User: The target is the DUF3227 domain-containing protein from Candidatus Bathyarchaeota archaeon.

Target sequence: MGLVRMACGEDKEIIEVFRNVFRRVISSCLGGSVVEAVLFLLRERLRRDPFEVLWDDPKAFYSEMFRVFGDGAKVLVSVLVVGINNKYGLREDPSRLLEVMRSGQGSPDYVRSFMRRVAEVAGGE

Starting binder sequence: MSKKEKEKEIKRKIMEDFRKAFRLLDKYLKKKENGDDDDEIEEIAKEIEKALERLEKLIKEFLKKKQ

A model of the two together, with the target as the first chain:
Amino acid sequence: MGLVRMACGEDKEIIEVFRNVFRRVISSCLGGSVVEAVLFLLRERLRRDPFEVLWDDPKAFYSEMFRVFGDGAKVLVSVLVVGINNKYGLREDPSRLLEVMRSGQGSPDYVRSFMRRVAEVAGGE
Amino acid sequence: MSKKEKEKEIKRKIMEDFRKAFRLLDKYLKKKENGDDDDEIEEIAKEIEKALERLEKLIKEFLKKKQ
């Protein structure tokens, strides 16, 4: 069955919208070439779409972010969350999201809820 | 140096430059959160901009050869 292994139709849409939000927010903060390099480096290390990994296994996603960026991984996530909050009127706590991603506590459900909320406000679902 | 070895070295350099730029950005965010002097914050912002410009040039060169 493909549901657990792969995103279903709704999940694919959420992931796609979130990817576009990531590109927009990070490009606005750090520049378009920077965002493309971030995604390229993560794609190479994860060997998958980074945002599918974020959906499936946030700890694995964060671990590779940390291998690439060191302590800068926290900064990148914080910039993303703050940028999303400012652009779309959300109130996600960067520290809470980081704790869940880094530790794996709370399972992927917390991160998926965040991604869904972002997709709803950014994608007009 | 082989093509593979050169590619690995360029990637390492890019990752190291990212880490340096993010350390500056972390410093900026903390000083802004703490309400530090606007002139000091602005100087760090200029350092970040220059670091990102250098990084962008290196990234574009690398990605052009990969893509």

Model: All structures and binding effects discussed here are a model's predictions, not measurements.

User: The first variant puts M15W in the binder's first helix and K60Y in its second. The starting design, our parent, has no reliable pose to show what either residue touches. How does it fare?

Model: It ranks lower. Its placement is uncertain too, so contacts cannot explain why these aromatic side chains fare worse.

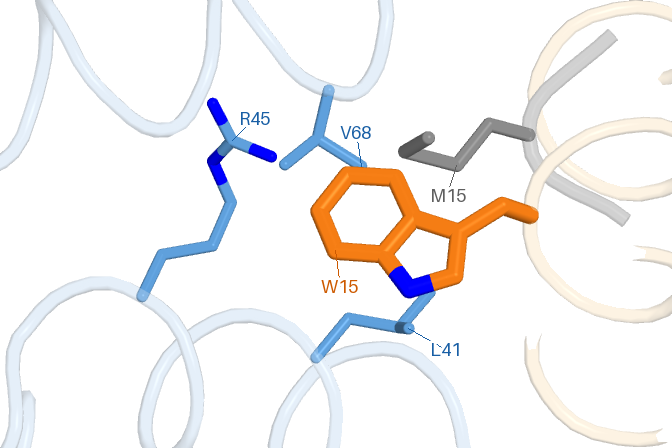
M15W near target L41, R45 and V68, with the old side chain gray, the new one orange and target residues blue. Dashes in these pictures mark polar contacts in a single prediction; a bond that most other predictions lack is treated as absent in the text.

User: What about D26V in the first helix with F62D in the second, again without known contacts?

Model: The pair is predicted to impair binding, and the pose stays unresolved. One edit removes a charge and the other replaces a ring with one, but their effects cannot be separated.

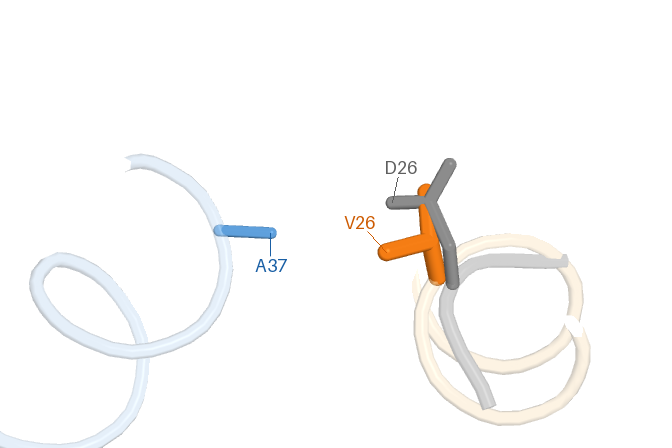
D26V near target A37, with the old binder laid onto the new pose.

User: And I14G and R19E in the first helix, plus F62V? Their original partners are also unknown.

Model: This variant is expected to be a weaker binder and still has no dependable placement. Glycine tends to loosen helices, though the charge reversal or the lost ring could matter as much.

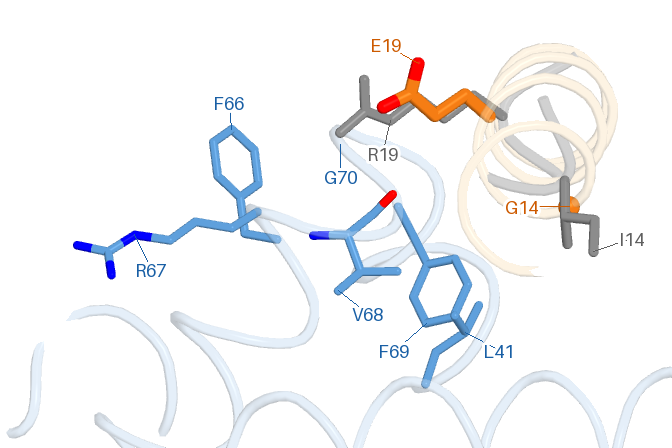
R19E and I14G with target L41 and F66 through G70.

User: What happens with M15Q and L25I, two first-helix positions with no established partners?

Model: It ranks about the same, with no clearer pose. The starting design remains the parent.

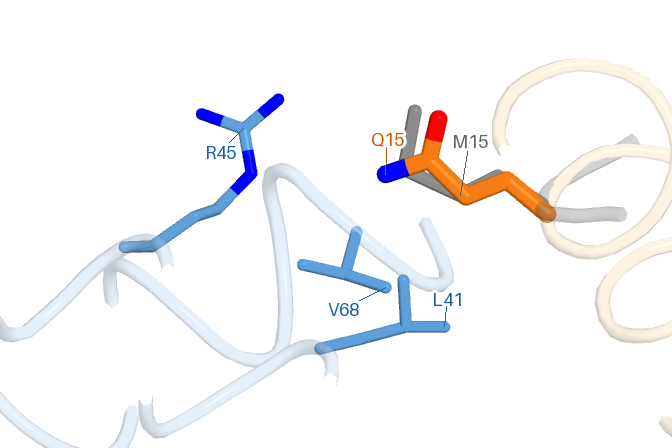
M15Q beside target L41, R45 and V68.

User: Suppose a ring is removed from the first helix and one added to the second, with F18L and L63F. Neither old residue has a contact we can trust.

Model: That ranks higher and becomes the parent. A credible pose emerges, with binder L18 against target F69 and binder F63 against target E36, A37 and F40. Redistributing bulk may let both helices settle onto this largely nonpolar surface, although neither edit can be credited alone.

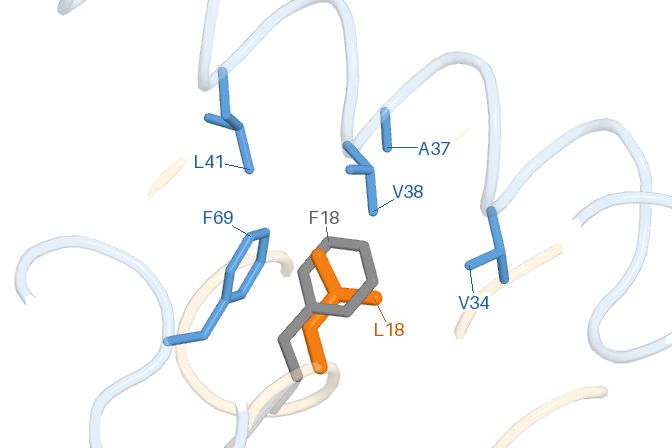
F18L among target V34, A37, V38, L41 and F69.

User: Next come E56D and Q67A. E56, in the second helix, only grazes target S33, and Q67, at the binder's tail, has no lasting contact.

Model: The variant is expected to be a much stronger binder, and both edits carry forward. D56 hydrogen-bonds to target S33, binder L18 gains target V34, and A67 stays out of contact. The shorter aspartate plausibly holds its carboxylate where the serine hydroxyl can meet it, though the tail edit may contribute.

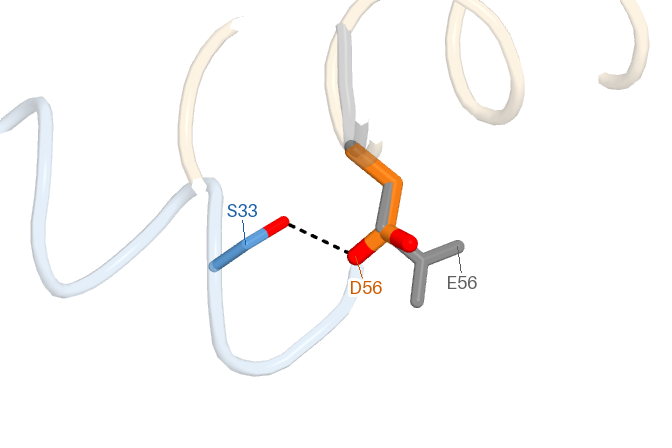
E56D next to target S33.

User: How about K64G and K66L near the end of the second helix? K64 has no stable partner, while K66 rests on target F40.

Model: Together they are predicted to impair binding. L66 still touches F40 and G64 touches nothing consistently, so the contacts offer no explanation. Glycine may fray the helix, or losing the positive charges may matter.

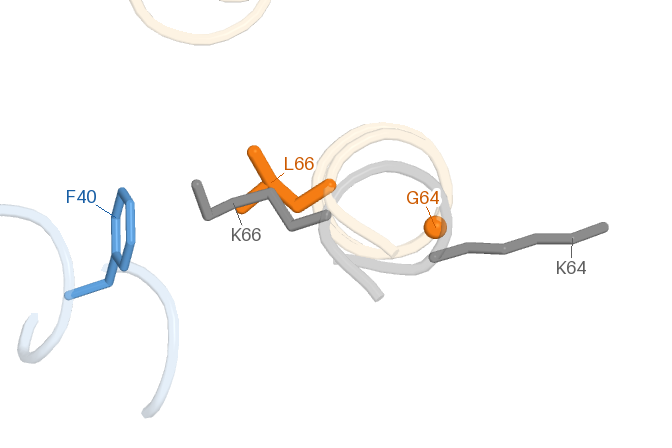
K66L and K64G with target F40.

User: What does D56H do alone, given that D56 hydrogen-bonds to target S33?

Model: It ranks far lower, and the binder can no longer be placed reliably. Histidine can form hydrogen bonds, but it is bulkier and lacks the negative charge. This single edit suggests that the site favors aspartate's particular size and chemistry.

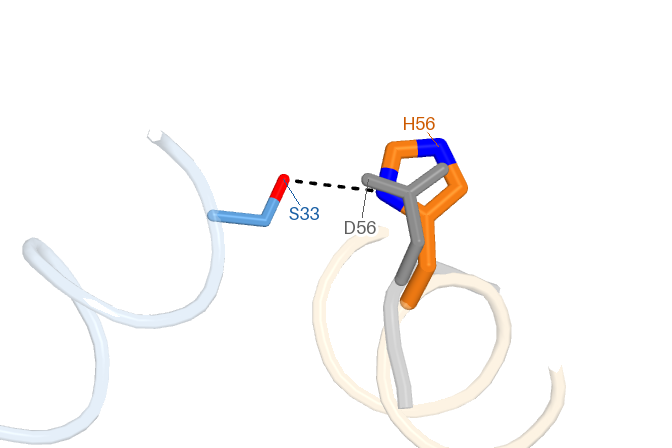
D56H beside target S33.

User: Consider F22H with F63L. F22, in the first helix, sits against target F69, G72, V75 and L76, while F63 covers target E36, A37 and F40.

Model: A much weaker binder is expected, with no trustworthy pose. Histidine brings polarity to a greasy patch, and leucine undoes an edit from the variant that first gave a credible pose. Either could be responsible.

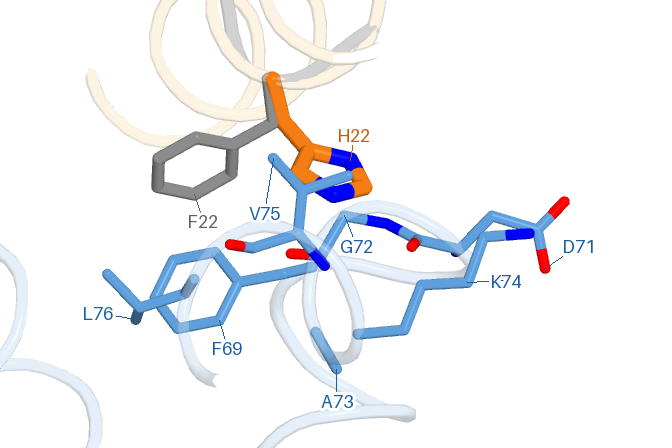
F22H with target F69 and D71 through L76, the variant laid onto the earlier design's pose.

User: What if F22L is paired with I59A? F22 has those same partners, and I59, in the second helix, contacts target S33, V34 and A37.

Model: The model predicts sharply impaired binding. L22 keeps the ring's partners and binder L18 picks up target V38, but A59 reaches only S33. A gap left over V34 and A37 is a plausible cause, although leucine may also fill the space at 22 less snugly.

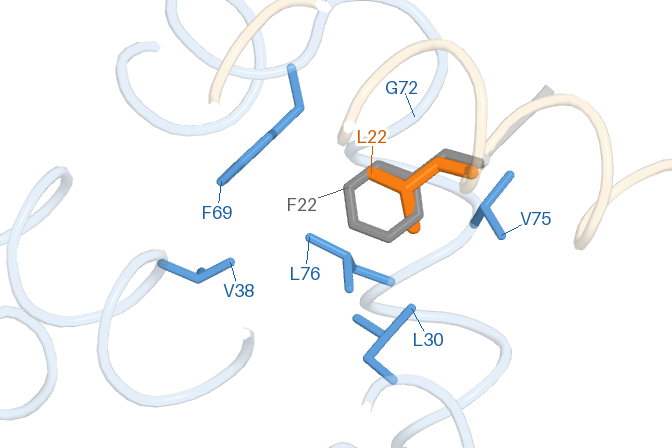
F22L among target L30, V38, F69, G72, V75 and L76.

User: And F22A with D56K, changing both the ring on the target's F69 patch and the hydrogen-bond partner of target S33?

Model: This ranks far below the parent, and its pose is uncertain. Alanine removes most of a nonpolar side chain, while lysine replaces a short acid with a long base. Both helices probably lose an anchor.

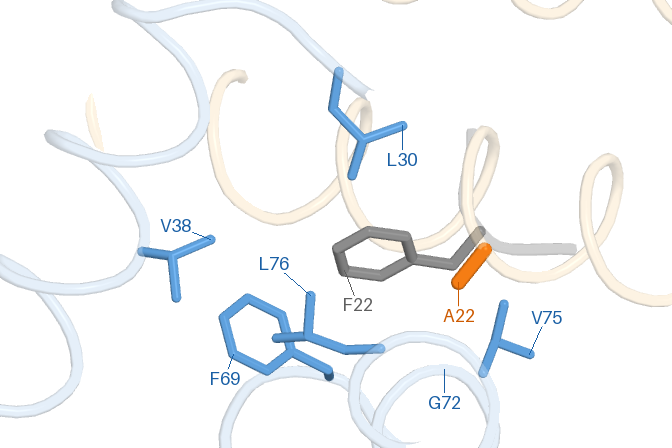
F22A with target L30, V38, F69, G72, V75 and L76, the variant laid onto the earlier design's pose.

User: Another variant combines I14L, F22W and F62Y. I14 just brushes target A37, F22 occupies its patch, and F62 leans on target F40.

Model: It is predicted to impair binding severely, leaving no reliable placement. Tryptophan may be too large beside target G72, but tyrosine's added hydroxyl or the reshaped side chain at 14 could also be at fault.

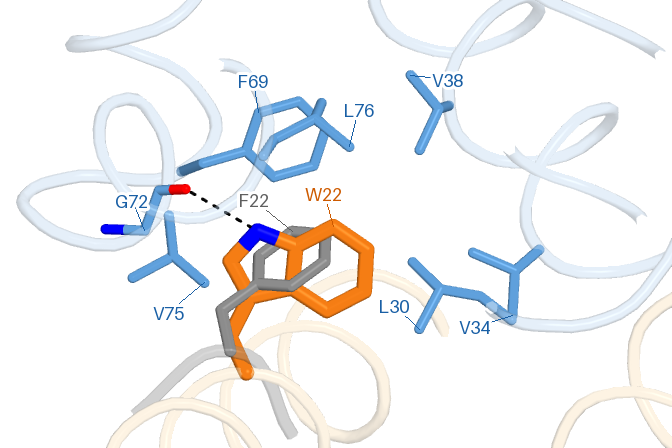
F22W among target L30, V34, V38, F69, G72, V75 and L76.

User: What about M15I by itself? In the parent, M15 lies against target L41 and V68.

Model: It is expected to be a stronger binder and becomes the parent. I15 touches the same residues, so new contacts do not explain the gain. A compact, less flexible hydrophobe may suit this spot. The earlier tryptophan and glutamine variants say little here, since both had other edits and uncertain poses.

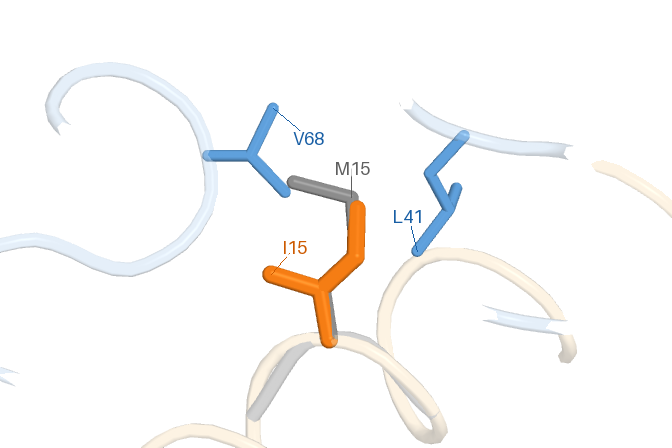
M15I against target L41 and V68.

User: Now take R19M and F22V. R19 hydrogen-bonds to the backbone of target R67 and V68 and rests on target F69. In this parent, F22 touches target F69, G72 and L76.

Model: That ranks much lower. M19 keeps F69 but loses the hydrogen bonds, and V22 exchanges F69 for target V75. Binder L18 gives up target V34, which binder L55 now touches, and binder L25 leaves target V75. Losing both a polar anchor and a broad ring probably loosens the first helix.

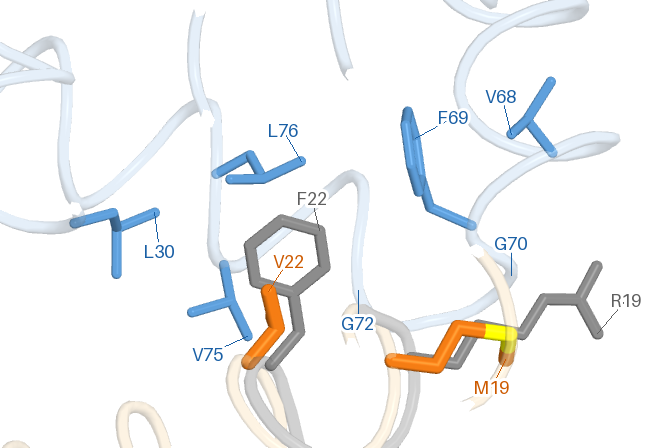
F22V and R19M with target L30, V68, F69, G70, G72, V75 and L76.

User: How do E7I, L29M and F62W fare? In the first helix, E7 has no regular partner and L29 hardly reaches target V79. F62 contacts target F40.

Model: They are predicted to improve binding, and all three join the parent. W62 spreads over target A37, F40 and L41, M29 settles on V79, and I7 remains out of contact. Elsewhere, binder F22 gains target V75 and binder L55 gains target V34. Binder L25 moves from target V75 and V79 to L30, and binder F63 loses target A37. The broader ring and longer methionine probably cover more nonpolar surface, but their shares are unknown.

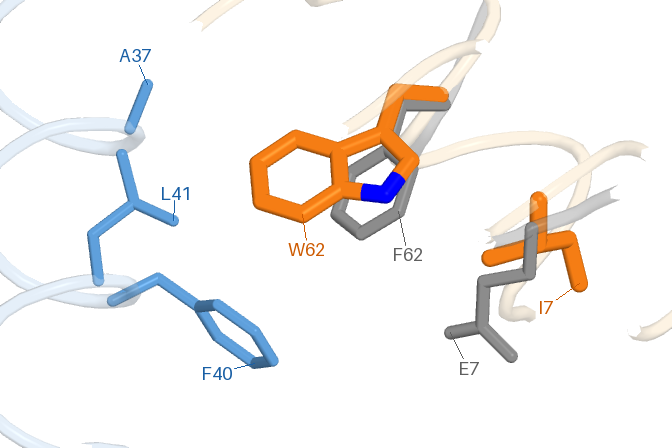
F62W and E7I with target A37, F40 and L41.

User: What of D39E and E49K, at second-helix positions that make no persistent contact with the target?

Model: Predicted binding is essentially unchanged, so the parent stays. Neither new residue engages the target, which probably explains why even a charge reversal is tolerated.

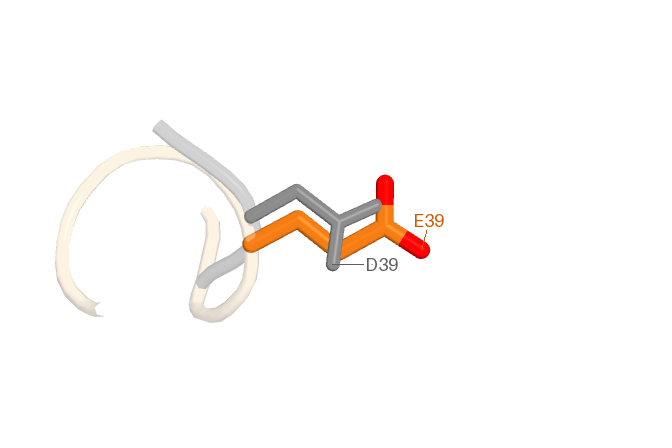
D39E, with no target residue near enough to draw.

User: And A21L in the first helix with I44A and K50A in the second? None of the old residues touches the target consistently.

Model: The variant ranks about level with the parent and is not adopted. L21 only skims target V34, apparently too lightly to matter, and both alanines stay off the interface.

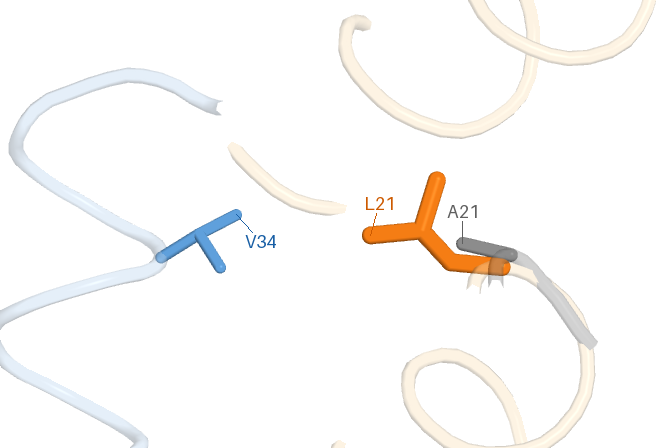
A21L near target V34.

User: What about R19K with I59M? R19 bonds to the backbone of target R67 and V68 and touches target F69, while I59 sits on target S33, V34 and A37.

Model: This is expected to be a far weaker binder. K19 keeps F69 but not the hydrogen bonds, suggesting that positive charge cannot replace arginine's guanidinium group. M59 shifts to target E36 and A37. Binder L18 gains target V38 and binder L55 gains target S33, but binder W62 loses target A37 and L41, and binder F63 loses target F40. Methionine may unsettle the second helix, though the two edits cannot be disentangled.

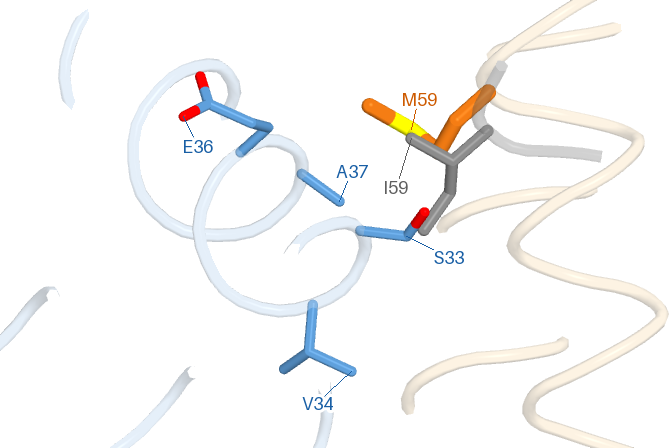
I59M with target S33, V34, E36 and A37.

User: Which design comes out best overall?

Model: The one carrying E7I, M15I, F18L, L29M, E56D, F62W, L63F and Q67A. It ranks far higher than the start, and its interface is predicted with confidence.

Its sequence: MSKKEKIKEIKRKIIEDLRKAFRLLDKYMKKKENGDDDDEIEEIAKEIEKALERLDKLIKEWFKKKA

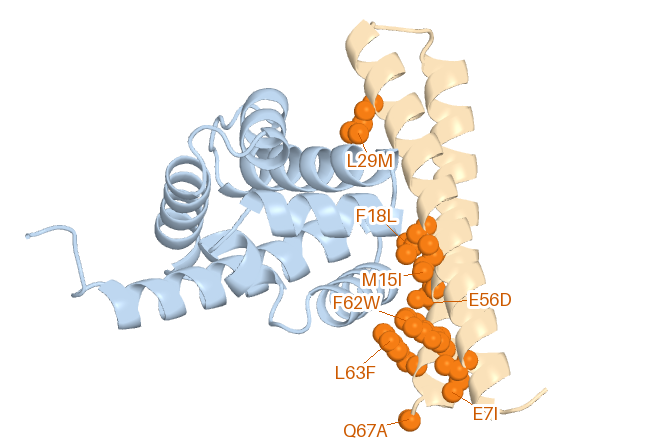
The final complex, with the target pale blue, the binder pale orange and side chains that differ from the start as orange spheres.

User: So what does this target want from a binder?

Model: The predictions favor two helices presenting well-fitted nonpolar side chains, secured by a few polar contacts. On the binder's first helix, they favor compact hydrophobes, I15 on target L41 and L18 on target V34 and F69, followed by the ring of F22 against target F69, G72, V75 and L76. Binder L25 and M29 extend the coverage to target L30 and V79.

On the second helix, branched I59 fits target S33, V34 and A37, aromatic W62 and F63 meet around target F40, and L52 and L55 cover target L30 and V34. The favored polar anchors are binder D56 for target S33 and binder R19 for the backbone of target R67 and V68. Binder K11 also forms a salt bridge with target E44, though no variant tests it.

The predictions argue against lengthening D56 or replacing R19, F22 or I59, and glycine within the helices appears only in lower-ranked variants. Only positions 15 and 56 are edited alone, so the other preferences are less certain. Edits off the interface, as at binder positions 39, 44, 49 and 50, offer little predicted gain.